The target is a thioesterase superfamily protein from Oscillospiraceae.

Target sequence: MHMGKSYQVSAKVDEGMLASALGSGDVGVLATPVMLSLMEQAACACVQDCLKEGETTVGAQIDLAHISAVPAGMEITATAEIIKIEGKKVLFKIFCEDREGIVGKGTHLRLIVNRDKFQQRAAAKVK

Starting nanobody, numbered sequentially along the chain: DVQLVESGGGLVQPGGSLRLSCAASESLSGFNWMAWYRQGPGEQRELVAVILAYNATLYADSVKGRFTISRDNAKNMVYLLMSNLRPEDTAVYYCNRGGRGPWGQGTQVTVSS

Backbone model:
Amino acid sequence: MHMGKSYQVSAKVDEGMLASALGSGDVGVLATPVMLSLMEQAACACVQDCLKEGETTVGAQIDLAHISAVPAGMEITATAEIIKIEGKKVLFKIFCEDREGIVGKGTHLRLIVNRDKFQQRAAAKVK
Amino acid sequence: DVQLVESGGGLVQPGGSLRLSCAASESLSGFNWMAWYRQGPGEQRELVAVILAYNATLYADSVKGRFTISRDNAKNMVYLLMSNLRPEDTAVYYCNRGGRGPWGQGTQVTVSS
């Protein structure tokens, strides 16, 4: 794991990814939560081979600007790049592009945690 | 818990094509990180391609433009279409969830020069 490491994921926007389909608006354009999901997937992929046995990462913070609308049928690419590593904290620059340019950008903080302990603590809330 | 069985490997000439299949014993609809890895002779296992939520994909630089990962959730299948094969693509190919064991037997792809 090192500063500047980056991973990209690409997807073609389909009808199920639209704001109107998710209910996060009524316009037929790429939903902000879907764009963010792709950015998080890129961040997860970026750190996966650097984790110790029993470790995972969880999302802790998002700062995101959705700059441009994308219709169904266009391909988008989400990139996550490590810009700071501080103990168990990994800070990413995140951005998404289509063939015309930047669609969204921001930052994302992930925390390295023990997978089983984190899951057990969360599950205890259902008591 | 899900058993993953790779198939479709074989011997092919440089420039040829193969389609690898990964059959799951149970539904894959609840897990969206499916990947192909490969391990060449004397090499470490390396990531080749990933298919994620929203059919988002990621490819290793060495295979971009030549390989295509896809899935069919109705059949519980993941595929790797390999085109324009090179001798460097010779390896045992593995399908896996999340990139951690247990690993199956894999399927051998041999590109003869």

All structures and effects described here were computed rather than measured, and real binding may differ.

## Mutant 1: W33L+L52T+A53Q

In the starting nanobody, the first reference, W33 of CDR1 lay against target C44, A45 and Q48. In CDR2, L52 touched target V9 and Q41, and the A53 backbone hydrogen-bonded to Q41. Substituting all three was predicted to impair binding severely. No reliable complex emerged. Lost nonpolar bulk may have contributed, but the substitutions could not be assessed separately.

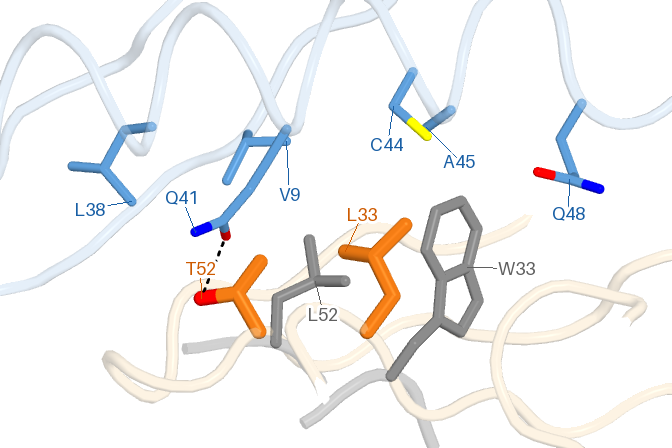
L52T and W33L near target V9, Q41, C44, A45 and Q48, with old side chains in gray, new ones in orange and target residues in blue. These views use one predicted model apiece and draw its polar contacts as dashes; the discussion ignores those that don't recur across predictions.

## Mutant 2: A53T

Only A53, whose backbone bonded to target Q41, was replaced. Predicted binding was essentially unchanged, and the reference was kept. Threonine retained that bond and added a side-chain bond to Q41, while binder Y54 lost contact with target L38. The new bond may have gained little over bonding to water.

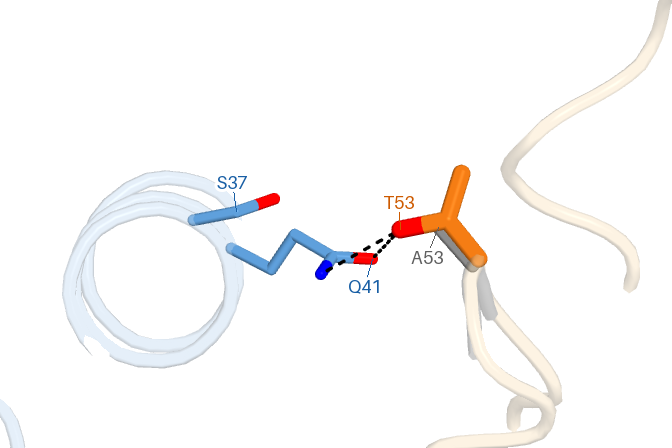
A53T beside target S37 and Q41.

## Mutant 3: Y54I

Y54 of CDR2 rested against target M17, V34 and L38. The isoleucine mutant was a far poorer predicted binder and had no dependable placement on the target. Although nonpolar, isoleucine probably lacked the reach and flat face needed to cover this patch.

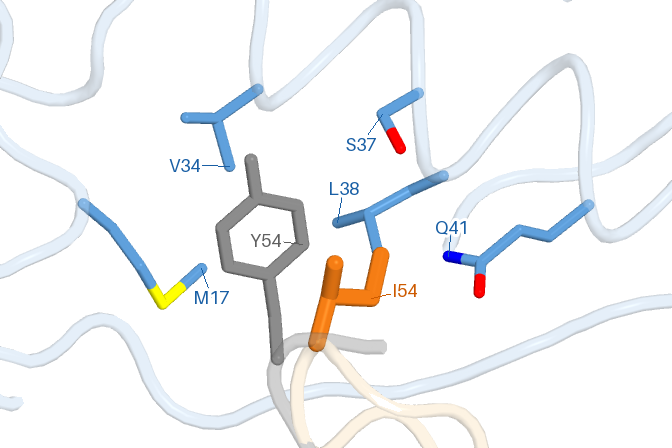
Y54I, overlaid on the reference, with target M17, V34, S37, L38 and Q41.

## Mutant 4: Y54E

Glutamate next replaced the same tyrosine beside target M17, V34 and L38. This mutant was predicted to bind much more weakly, and its position was again unresolved. Besides removing the ring, the substitution offered a charge to a nonpolar surface, where shedding water would be costly.

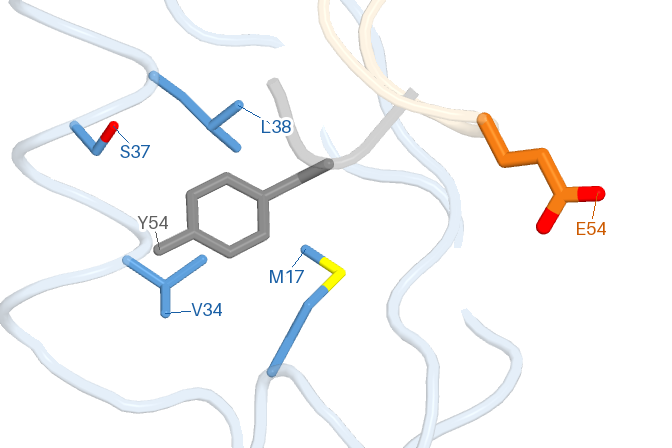
Y54E, overlaid on the reference, with target M17, V34, S37 and L38.

## Mutant 5: L52F

L52 sat between V9, on a target strand, and Q41, on a helix. Phenylalanine was predicted to improve binding, and this mutant became the reference. The ring kept both partners and probably filled the space more fully. Nearby, binder L58 gained target Q8 and A56 shifted from V9 to L38, while the A53–Q41 bond and Y54–L38 contact disappeared.

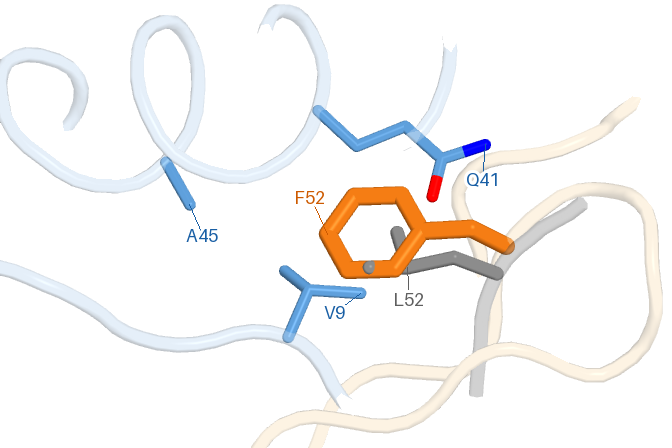
L52F with target V9, Q41 and A45.

## Mutant 6: G98P

G98 in CDR3 made a backbone hydrogen bond to target Q48. With proline, the nanobody was predicted to bind more tightly, and the reference now carried L52F+G98P. The proline ring leaned against Q48 in place of the bond, and the binder–target contacts A53–Q41, Y54–L38 and A56–V9 returned. Proline restricts the backbone and may have steadied the loop in a suitable shape.

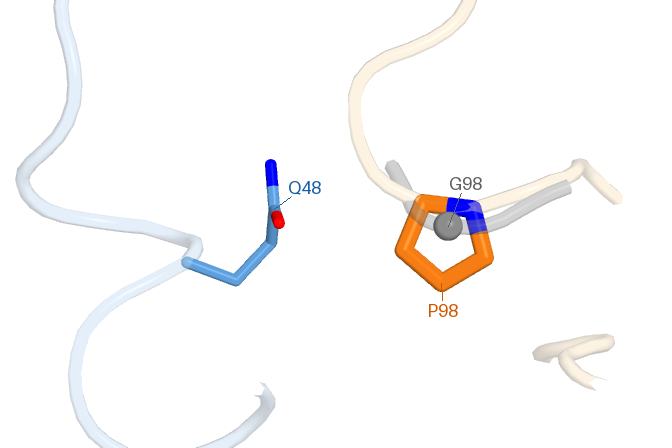
G98P beside target Q48.

## Mutant 7: A56T+L58A+G99K

In CDR2, A56 touched target V9, and L58 touched Y7 and V9. The G99 backbone in CDR3 bonded to target R115. The mutant was a much poorer predicted binder. T56 reached target V9, S10, A11 and L38 and hydrogen-bonded to Q41, while A58 still touched Y7 and V9. K99 traded the R115 bond for bonds to the target backbone at Q48 and L51. Crowding at 56, reduced bulk at 58 or the lost glycine could each have outweighed the added contacts.

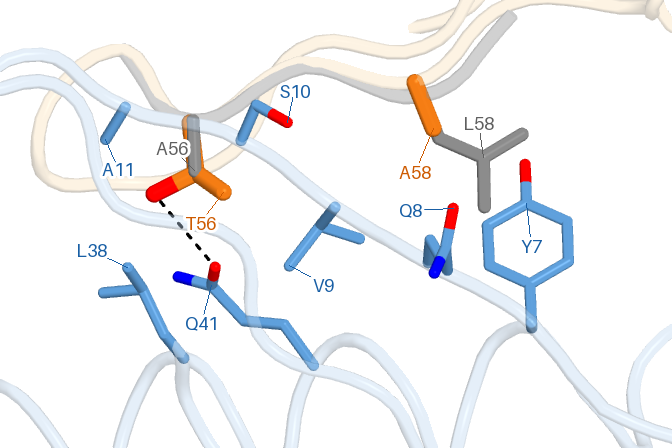
A56T and L58A with target Y7 through A11, L38 and Q41.

## Mutant 8: L28I

L28 in CDR1 had no persistent contact with the target. Isoleucine left predicted binding about the same and was not retained. It also stayed clear of the target, which probably explained the tolerance. The binder's Y54–L38 and A56–V9 contacts lapsed without evident cost.

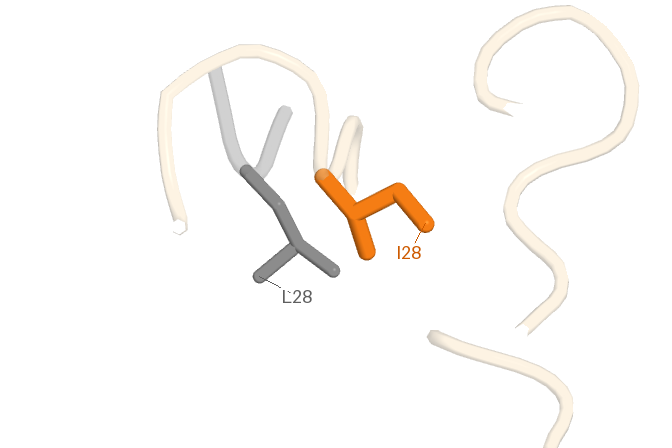
L28I, with no target residue close enough to be drawn.

## Mutant 9: Y54K+A56I+G99Y

Y54 covered target M17, V34 and L38, A56 touched V9, and G99 bonded to R115. Replacing them together was predicted to weaken binding drastically. No credible binding arrangement was found. Losing the ring at 54 might have sufficed, as in mutants 3 and 4, although the larger residues at 56 and 99 could also have interfered.

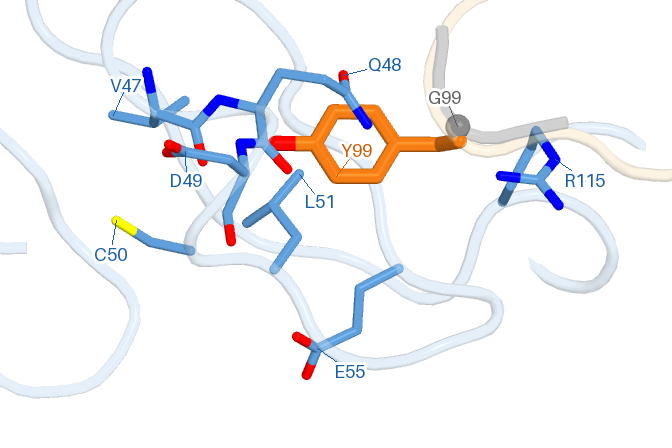
G99Y, overlaid on the reference, with target V47 through L51, E55 and R115.

## Mutant 10: G30N+F52L+Y54F

G30 in CDR1 made no lasting target contact. In the current reference, F52 touched target V9, Q41 and A45, and Y54 touched M17, V34 and L38. The combination was predicted to bind more weakly. N30 remained off the target, and F54 kept the tyrosine's partners and added S37. L52 held only Q41, and the binder's W33–Q48 and R100–R115 contacts were lost. Thinner packing at 52 was a plausible cause, though not isolated here.

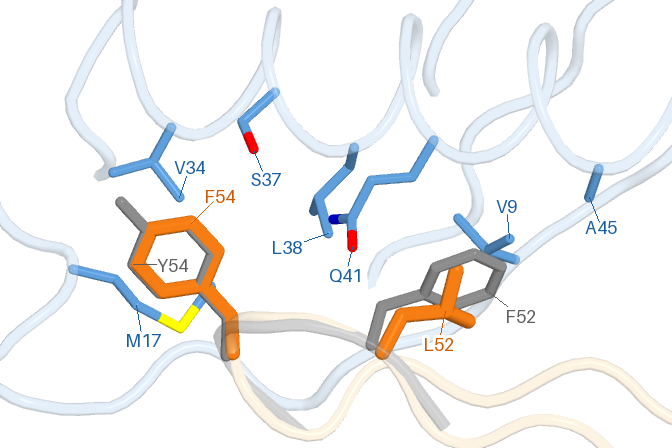
Y54F and F52L with target V9, M17, V34, S37, L38, Q41 and A45.

## Mutant 11: W33L

The indole of W33 lay against target C44 and Q48. Leucine alone produced a far poorer predicted binder. L33 made no stable target contact, and the binder's A53–Q41 bond and R100–R115 contact also vanished. Leucine was apparently too short to reach the helix, a defect that could also have accounted for mutant 1.

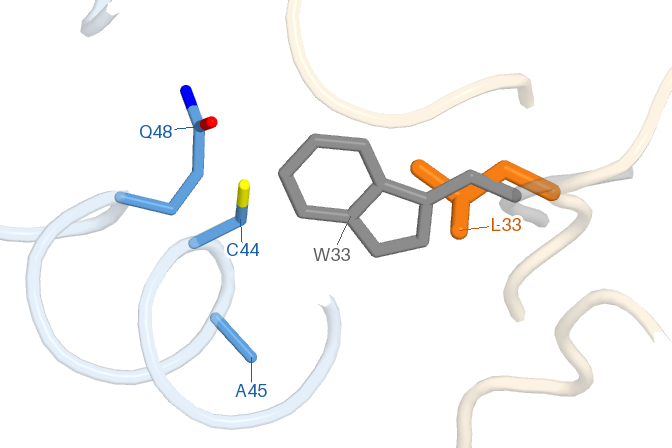
W33L facing target C44, A45 and Q48.

## Mutant 12: F52L

F52, which touched target V9, Q41 and A45, was reverted on its own. This was predicted to impair binding. Leucine kept only Q41. Binder W33 exchanged Q48 for Q41, and the Y54–L38 and R100–R115 contacts were lost. The result mirrored mutant 5, suggesting that the ring helped seat the whole interface. The reversion was also enough to account for the decline in mutant 10.

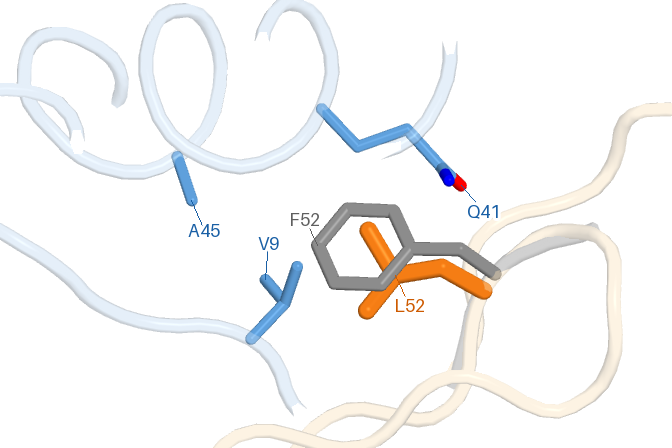
F52L with target V9, Q41 and A45.

## Mutant 13: A56V

The methyl group of A56 touched target V9. The valine mutant was predicted to bind far more weakly. V56 contacted V9, A11, L38 and Q41, but the neighboring A53–Q41 bond and Y54–L38 contact were lost. A branched side chain probably crowded this gap between strand and helix and displaced CDR2, as threonine may have done in mutant 7.

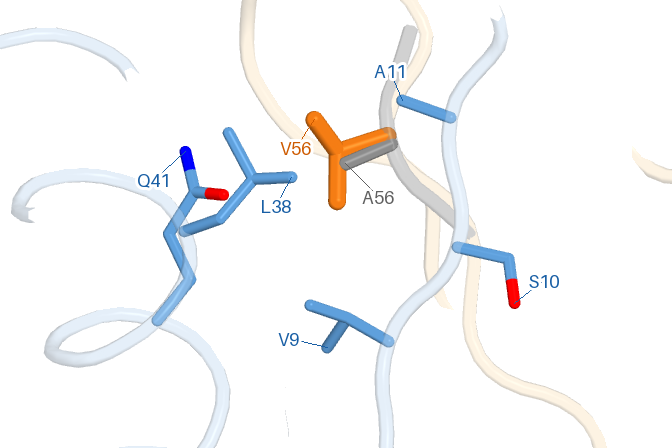
A56V among target V9, S10, A11, L38 and Q41.

## Mutant 14: A56P+G99E+R100F

A56 touched target V9, G99 bonded to R115, and R100 of CDR3 lay against R115 despite their like charges. The triple mutant was a much poorer predicted binder. It could not be placed reliably, so any benefit of removing the charge repulsion was unknown. Proline may have distorted CDR2, or the other substitutions may have disrupted CDR3.

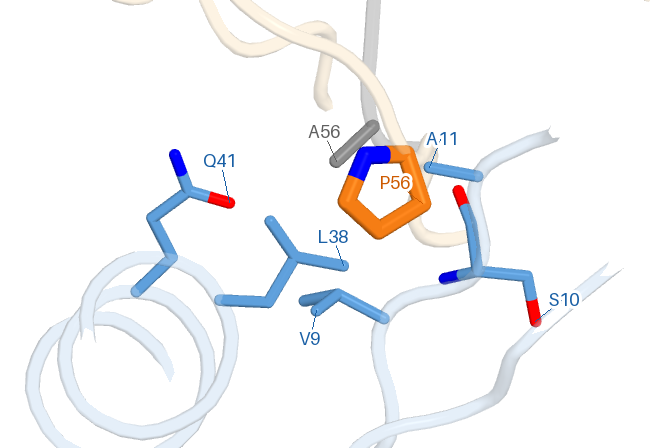
A56P, overlaid on the reference, with target V9, S10, A11, L38 and Q41.

## Mutant 15: N32G+A53T+T57Q

N32 in CDR1 had no consistent target contact. The A53 backbone bonded to target Q41, and T57 in CDR2 formed a backbone-to-backbone hydrogen bond with target S10. This mutant was a better predicted binder and became the reference. G32 stayed off the target, T53 bonded to Q41 through its side chain, and Q57 preserved the S10 bond. The A56–V9 contact was lost. These contacts did not explain the gain, and no single substitution could be credited, particularly as A53T had been neutral in the starting nanobody.

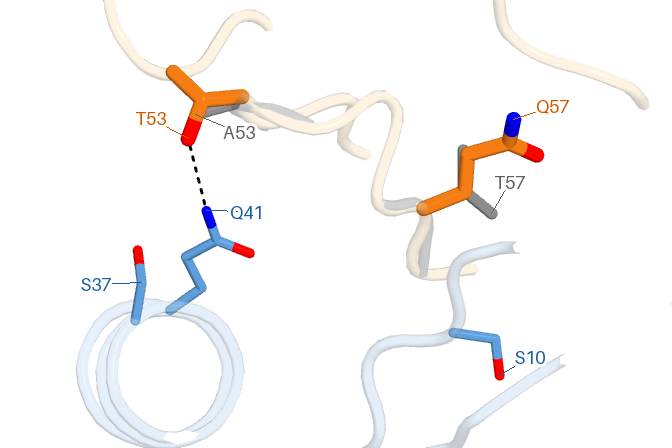
T57Q and A53T with target S10, S37 and Q41.

## Mutant 16: G30N

G30, which did not engage the target, was now substituted alone. Asparagine made no appreciable difference to predicted binding, and the reference stood. N30 likewise formed no lasting contact, suggesting that it had mattered little in mutant 10.

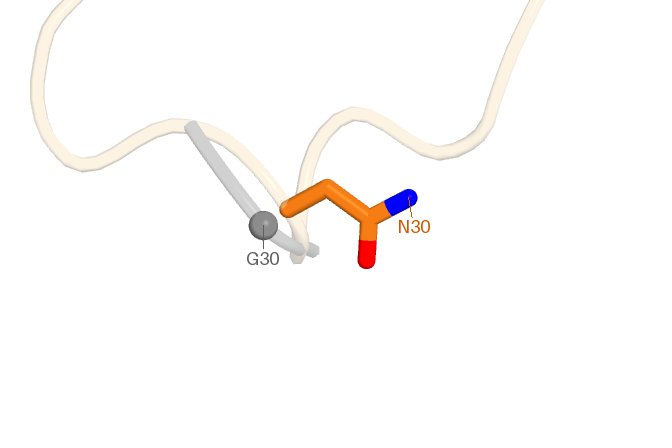
G30N, with no target residue near enough to be shown.

## Mutant 17: W33F

W33 spanned target C44, A45 and Q48 in the reference. Phenylalanine was predicted to impair binding severely. F33 failed to maintain contact with the target, and binder P98 lost Q48. Together with W33L, this suggested that the site needed the size and reach of the indole, beyond simply a nonpolar or aromatic group.

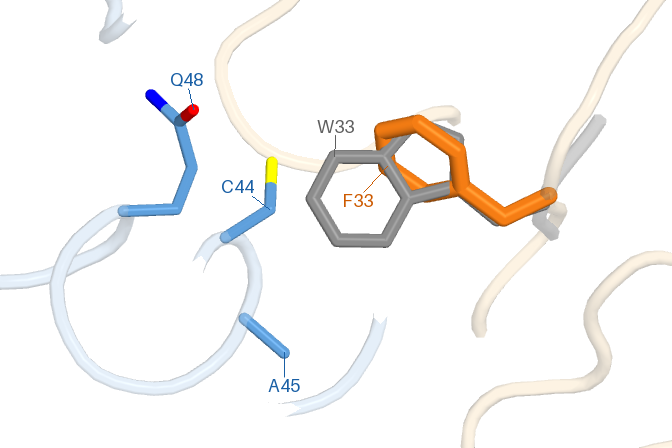
W33F facing target C44, A45 and Q48.

## Final design and preferences of the target

The best design was mutant 15, which carried N32G+L52F+A53T+T57Q+G98P. It had a confidently modelled interface and was predicted to bind much more tightly than the starting nanobody.

Final sequence: DVQLVESGGGLVQPGGSLRLSCAASESLSGFGWMAWYRQGPGEQRELVAVIFTYNAQLYADSVKGRFTISRDNAKNMVYLLMSNLRPEDTAVYYCNRPGRGPWGQGTQVTVSS

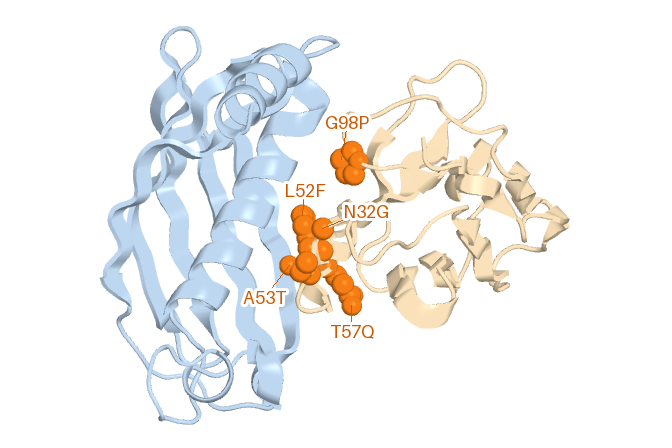
The final complex, with the target in pale blue, the binder in pale orange and side chains that differ from the start as orange spheres.

The predictions favored three aromatic binder residues: tryptophan at 33 against target C44, A45 and Q48, phenylalanine at 52 between V9 and Q41, and tyrosine at 54 over M17, V34 and L38. Phenylalanine kept the contacts at 54 but was tried only in combination. Proline was preferred to glycine at 98, beside target Q48.

Supporting contacts came from binder T53 to target Q41, L58 to Y7 through V9, and the backbones of Q57 and G99 to S10 and R115, respectively. Every mutant that replaced G99 was a far poorer predicted binder, but each also altered A56, so the need for glycine remained unproven. Conservative or small changes at 28 and 30, away from the interface, had little effect.

The predictions argued against smaller residues at 33 and 52, aliphatic or charged residues at 54, and enlarging the alanine at 56, where extra contacts came with much weaker predicted binding.